The target is a bacterial methyltransferase of the FkbM family, possibly represented by a single domain.

Target sequence: MISIAKNMLKGVFPGLYRGGQSKKIQIRLEGPHGVLRFEALSPVENHRIANYGDEREFLNFFLSKLIPQDIVFDIGASVGLFSIHAASLLEQGKVIAFEPDFETLERLKFNVKLNKQLTNIHYISWAVSDTQSEATLYTDGASGCAPTLKKQIGRSNAPRGEIKIKTNTLDNALSTGELPLPTALKIDIEGAEILCIKGAQQLLKGEFGRKPRLIFLEAHPDFLKSFNSNVEEVDDIIKKNGYTSIWMRERDNQIHSCYLVN

Starting nanobody sequence: EVQLVESGGGLVQPGGSLRLSCAASGFTVSSYLMGWFRQAPGQEREFVAAIYPTDGITDYSDSAEGRFTISRDNAKNTVYLQMNSLKPEDTGVYFCARIDRLPLGRSDVVWGQGTQVTVSS

The site centers on a target helix end (L174 to T176) and the following loop (G177 to L181), flanked by strand residues K94, I96 and H122 and by loop residue E207. The binder's CDR2 initially meets the central loop and strands, while CDR3 reaches the helix end, the central loop and target E207. Numbering is sequential along each chain and follows no antibody scheme.

All structures and effects of substitutions are computed predictions, not measurements. Each mutant is built from and compared with the template, the best design up to that point.

## Mutant 1

The first mutant modeled is Y52→T + R101→H + G105→N, and it appears to impair binding severely. In the template, binder Y52 lies against target L179 and P180, binder R101 hydrogen-bonds to the backbone of target L174 and L179, and binder G105 pairs backbones with target E207. The mutant cannot be placed reliably, so the loss cannot be divided among these sites.

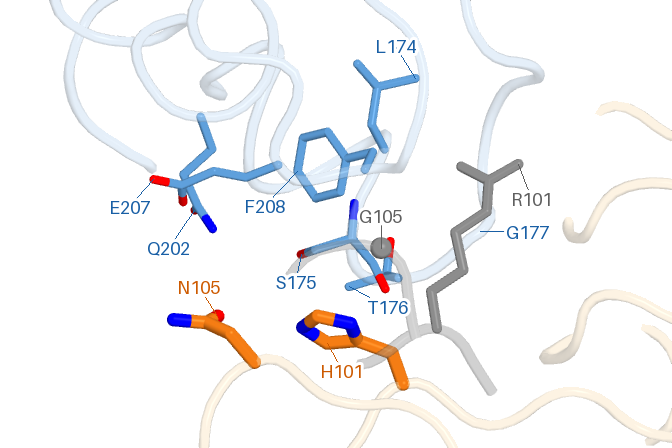
R101→H and G105→N overlaid on the template pose near target L174 to G177 and E207, with old side chains gray, new ones orange and target residues blue. In every panel, a dashed line is a polar contact in that particular model; the description keeps to bonds found in a majority of the models.

## Mutant 2

Against the template, P53→R + P103→G ranks far higher for predicted binding and becomes the new template. In CDR2, P53 merely rested against target G177 and E178. Arginine keeps that contact and adds hydrogen bonds to target T176 and G177 and a salt bridge to target E178. CDR3 position 103 remains peripheral, so this polar complementarity is the likelier cause, although neither substitution is tested alone.

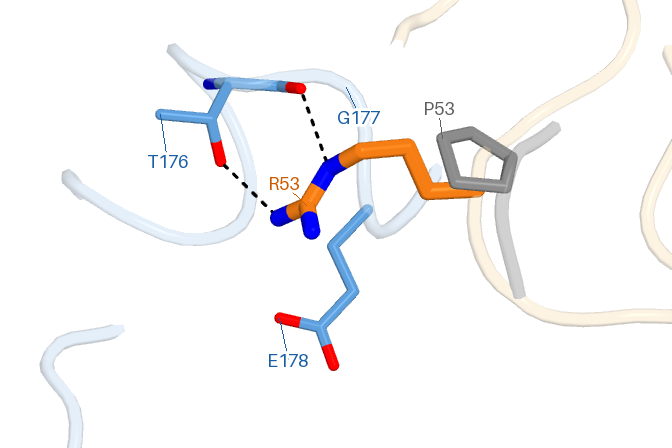
P53→R beside target T176, G177 and E178.

## Mutant 3

D100→P + G103→A seems to diminish predicted affinity sharply. Both CDR3 residues only graze the target in the template, so their contacts do not explain why no credible complex emerges. Proline may restrict the loop's backbone unfavorably.

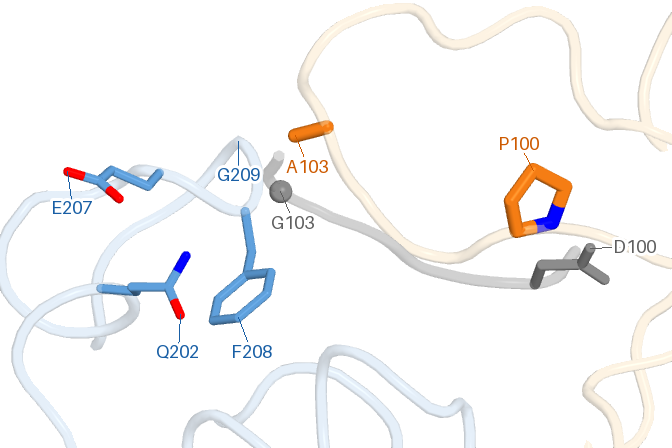
G103→A and D100→P with target Q202, E207 and F208.

## Mutant 4

Modeling L33→Y + Y52→L + R53→H indicates much weaker binding, with no dependable pose. Binder L33 (CDR1), Y52 and R53 all touch target G177 in the template. Histidine, shorter than arginine and mostly neutral, is unlikely to sustain the salt bridge to target E178, though any of the three changes could contribute.

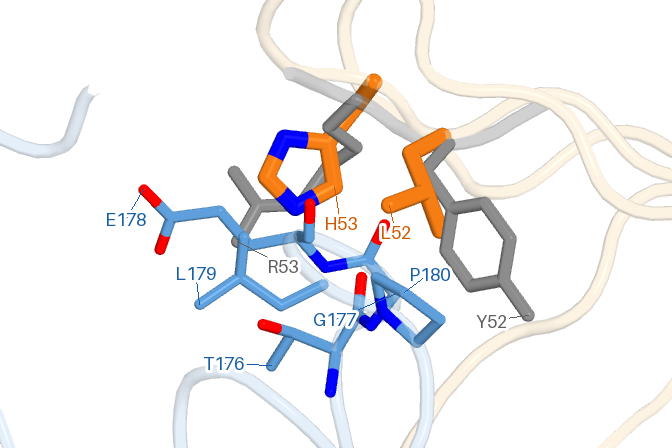
R53→H and Y52→L overlaid on the template pose along target T176 to P180.

## Mutant 5

Relative to the template, Y52→L + R53→N + L104→F ranks far lower for predicted binding. Its placement is uncertain. Binder L104 in CDR3 only brushed target Q202, so suspicion falls on CDR2, which loses both the aromatic ring covering target G177 to P180 and the charge facing target E178.

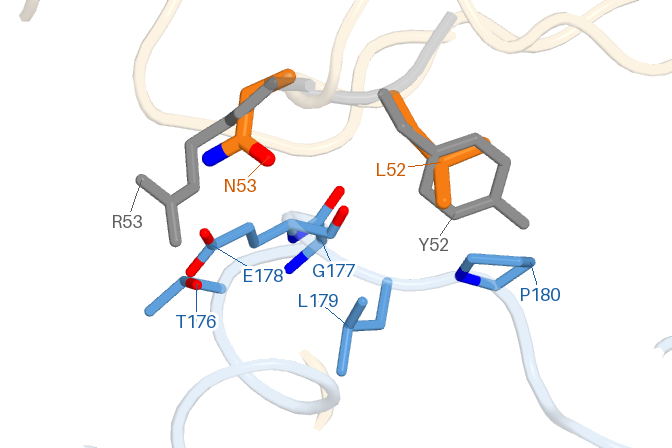
R53→N and Y52→L with target T176 to P180.

## Mutant 6

R101→Q + G103→N seems to reduce computed affinity greatly, leaving no well-defined complex. In this template, binder R101 hydrogen-bonds to target N172 and leans on target S175. Glutamine lacks its reach and charge, while asparagine at binder position 103 may limit loop flexibility.

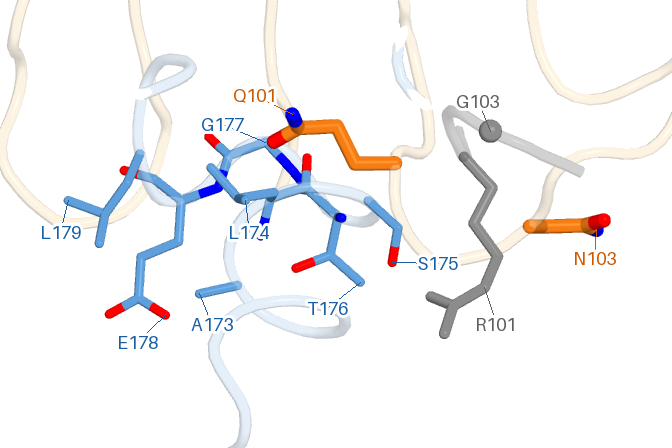
R101→Q and G103→N overlaid on the template pose near target A173 to L179.

## Mutant 7

The change modeled here is G56→A + R101→W, and it appears to weaken binding drastically. No reliable pose results. CDR2 residue G56 scarcely meets target H122, so a bulky indole displacing arginine from target N172 and S175 is a plausible, unproven cause.

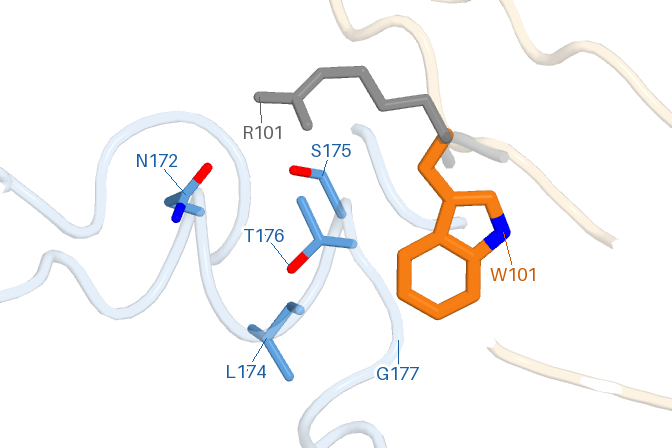
R101→W overlaid on the template pose near target N172 and L174 to G177.

## Mutant 8

Compared with the template, L33→F + R101→K ranks far lower for predicted binding, and its orientation is unresolved. Lysine keeps the charge near target N172 and S175 but lacks arginine's broad hydrogen-bonding group. Charge alone may be insufficient, or phenylalanine may crowd target G177, where leucine fitted.

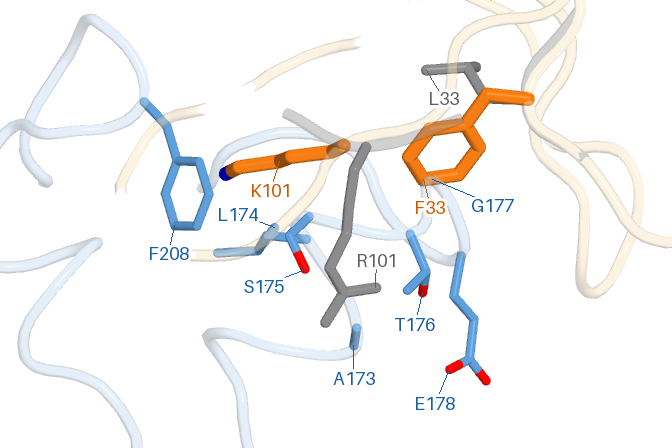
R101→K and L33→F overlaid on the template pose near target A173 to E178 and F208.

## Mutant 9

D55→P + D100→G + G103→A seems to enhance predicted affinity and is carried forward. These binder positions make only glancing contact before and after, ending near target H122, S175 and E207 respectively, so contacts do not explain the gain. Removing two aspartates may suit a site bearing target E178 and E207, and proline may stiffen CDR2. Alanine's acceptance here points to D100→P as the likelier problem in mutant 3.

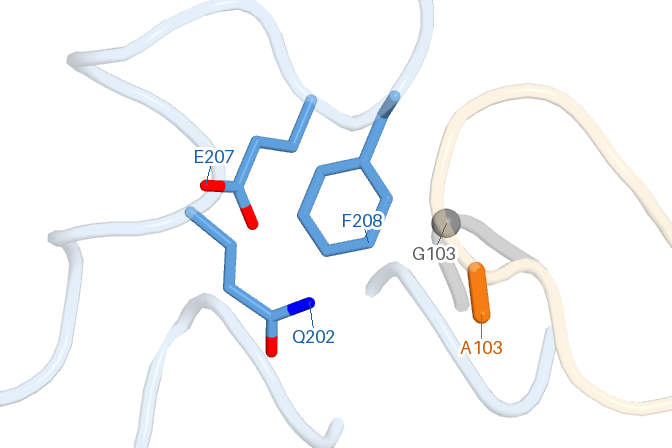
G103→A beside target Q202, E207 and F208.

## Mutant 10

When modeled, L102→I + L104→G appears to leave binding about the same, and the template is retained. Like leucine, binder I102 sits against target S175 and F208 and keeps a backbone hydrogen bond to the former. Binder G104 loses leucine's packing and backbone bond with target E207, suggesting that these are dispensable here.

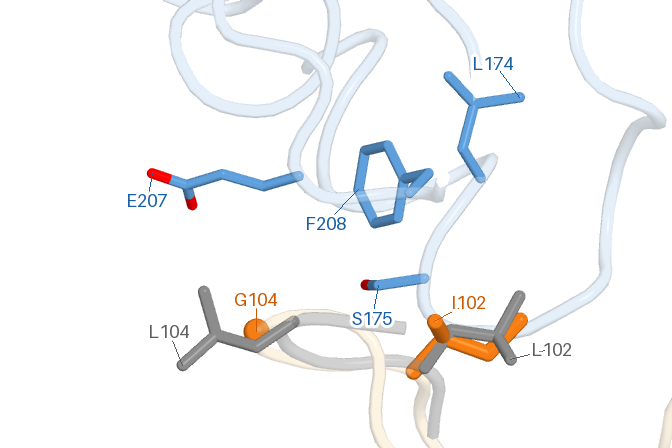
L102→I and L104→G beside target S175, E207 and F208.

## Mutant 11

Set against the template, Y52→R + R101→G ranks far lower for predicted binding and has no trustworthy pose. A flexible cation probably replaces tyrosine poorly over nonpolar target L179 and P180, and glycine removes the side chain that reached target N172 and S175.

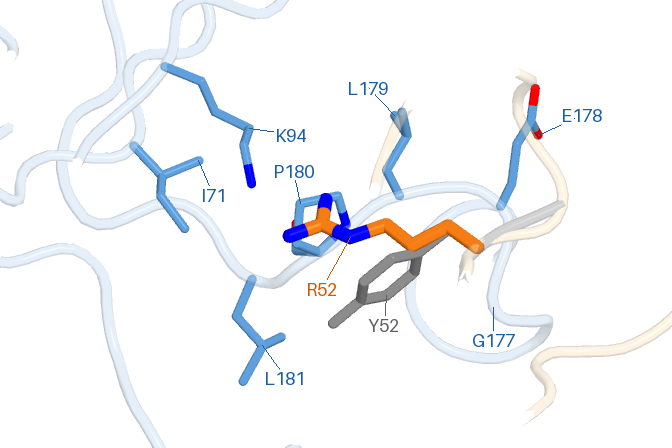
Y52→R overlaid on the template pose near target K94 and G177 to L181.

## Mutant 12

G56→Q + D59→W seems to lower computed affinity steeply, and the binder cannot be positioned with confidence. Tryptophan cannot reproduce the salt bridge from CDR2 residue D59 to target K94. However, both mutants replacing binder G56 fare badly, so that glycine may also matter.

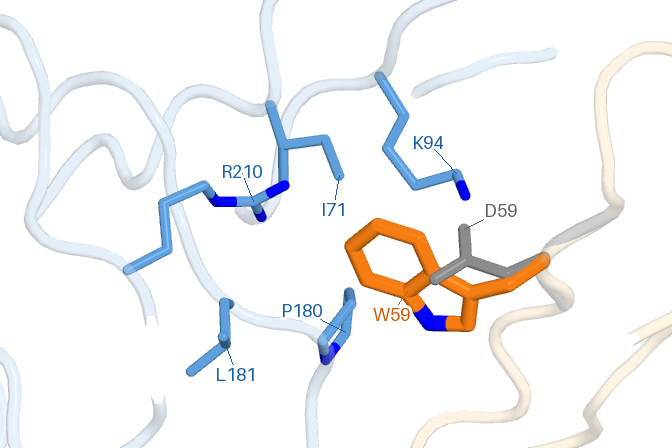
D59→W overlaid on the template pose near target I71, K94 and P180.

## Mutant 13

The pair modeled next is R101→Y + L104→G, and it appears to impair binding. Tyrosine lies against target S175 and F208 but loses arginine's hydrogen bonds to target N172 and S175. Backbone bonds from binder positions 102 and 104 to target S175 and E207 also disappear. Since mutant 10 tolerates L104→G, tyrosine is the likelier cause.

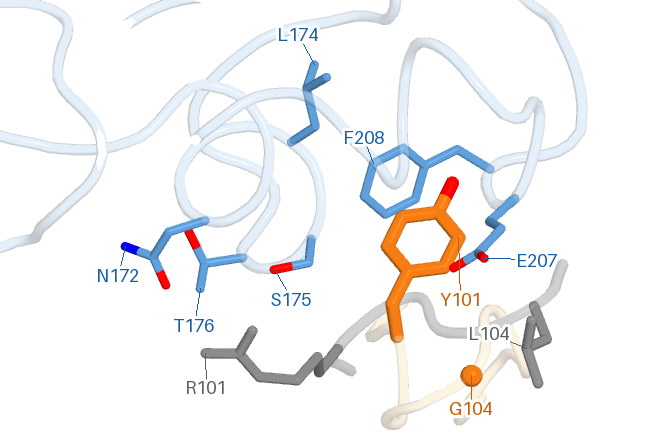
R101→Y and L104→G beside target N172, S175, E207 and F208.

## Mutant 14

Benchmarked against the template, Y52→L + I57→Y + L104→R ranks far lower for predicted binding, with no convincing complex. Binder Y52 and I57 both contact target P180 in the template, and shrinking one while enlarging the other may spoil that fit. Any attraction between binder R104 and target E207 seems unable to compensate.

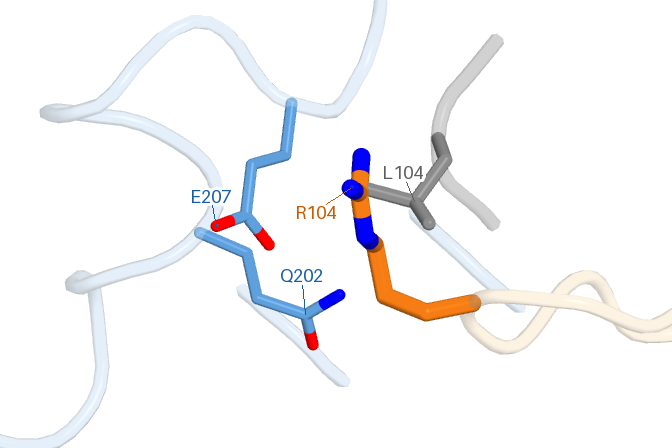
L104→R overlaid on the template pose near target Q202 and E207.

## Mutant 15

R101→Y + L102→H seems to diminish predicted affinity. Both CDR3 positions exchange hydrogen bonding and packing at target S175 for marginal contact, and histidine only skims target F208, where leucine packed. As in mutant 13, the hold on the helix end appears to loosen.

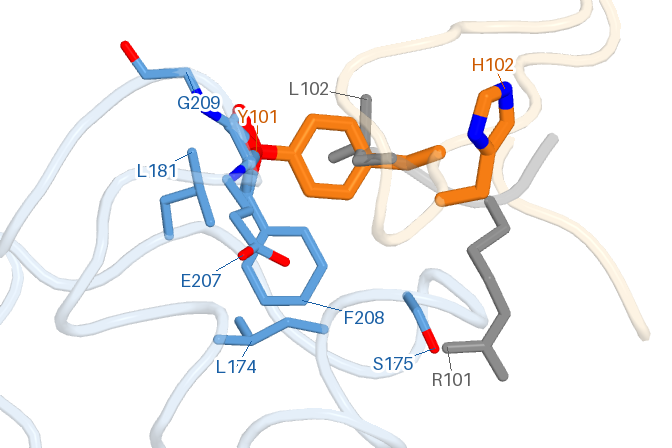
R101→Y and L102→H near target L174, S175 and F208, with the template overlaid on the mutant's pose.

## Mutant 16

In the model, Y52→L + I57→V appears to impair binding severely, and no pose is dependable. Both CDR2 substitutions are hydrophobic but smaller, probably covering less of target H122 and G177 to P180. Every mutant carrying Y52→L fares badly, which suggests a need for the ring, although none isolates it.

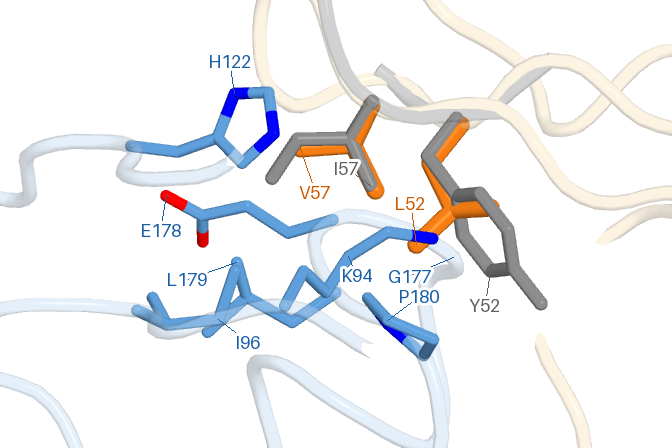
Y52→L and I57→V overlaid on the template pose near target H122 and G177 to P180.

## Mutant 17

Against the template, G100→R + A103→G ranks higher for predicted binding and is adopted. Both positions remain marginal to the interface, but neighboring contacts rearrange. Binder R101 trades its earlier hydrogen bonds to target N172 and S175 for bonding to the backbone of target L174 and, through its own backbone, to target S175. Binder L102 releases its backbone bond to that serine. The benefit may therefore arise indirectly, through CDR3 conformation.

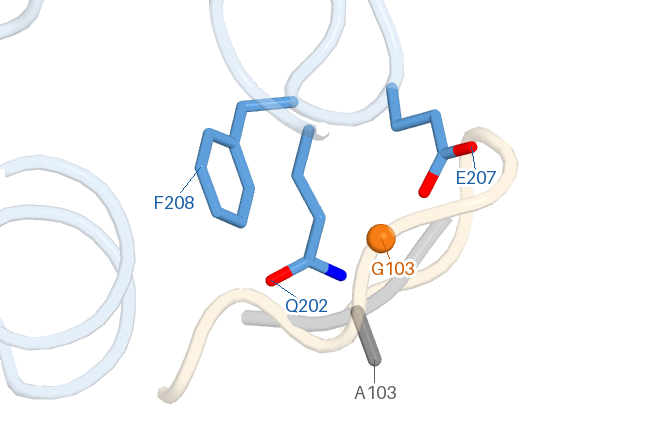
A103→G beside target Q202, E207 and F208.

## What the target favors

Mutant 17 is the best design overall, with a confidently modeled interface and far better predicted binding than the start. Its net substitutions are P53→R + D55→P + D100→R + P103→G.

Final sequence: EVQLVESGGGLVQPGGSLRLSCAASGFTVSSYLMGWFRQAPGQEREFVAAIYRTPGITDYSDSAEGRFTISRDNAKNTVYLQMNSLKPEDTGVYFCARIRRLGLGRSDVVWGQGTQVTVSS

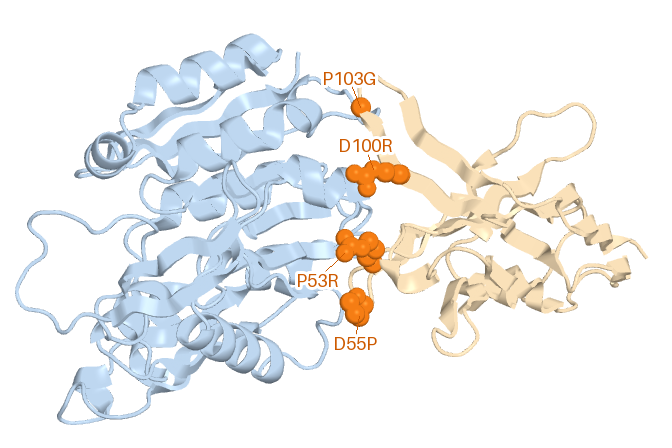
The final complex, with the target pale blue, the binder pale orange and side chains differing from the start as orange spheres.

The predictions favor a CDR2 that combines packing with polar pairing. Aromatic Y52 covers target E178 to P180, aliphatic I57 meets target H122 and P180, long, basic R53 reaches target T176 and E178, and acidic D59 faces target K94. Binder T54 and T58 add backbone hydrogen bonds.

In CDR3, they favor arginine at 101, whose charge and hydrogen-bond donors suit the exposed backbone at the target's helix end, and leucine or isoleucine at 102. Binder positions 103 and 105 are small in the best designs, with the backbone of 104 and 105 meeting target E207. Leucine at 104 appears optional.

The predictions disfavor replacing binder Y52 or R101, even conservatively, as well as combinations that remove the charge at 53 or 59, enlarge 33 or 56, or put proline at 100. Because every mutant carries several substitutions, each single-position preference remains an inference.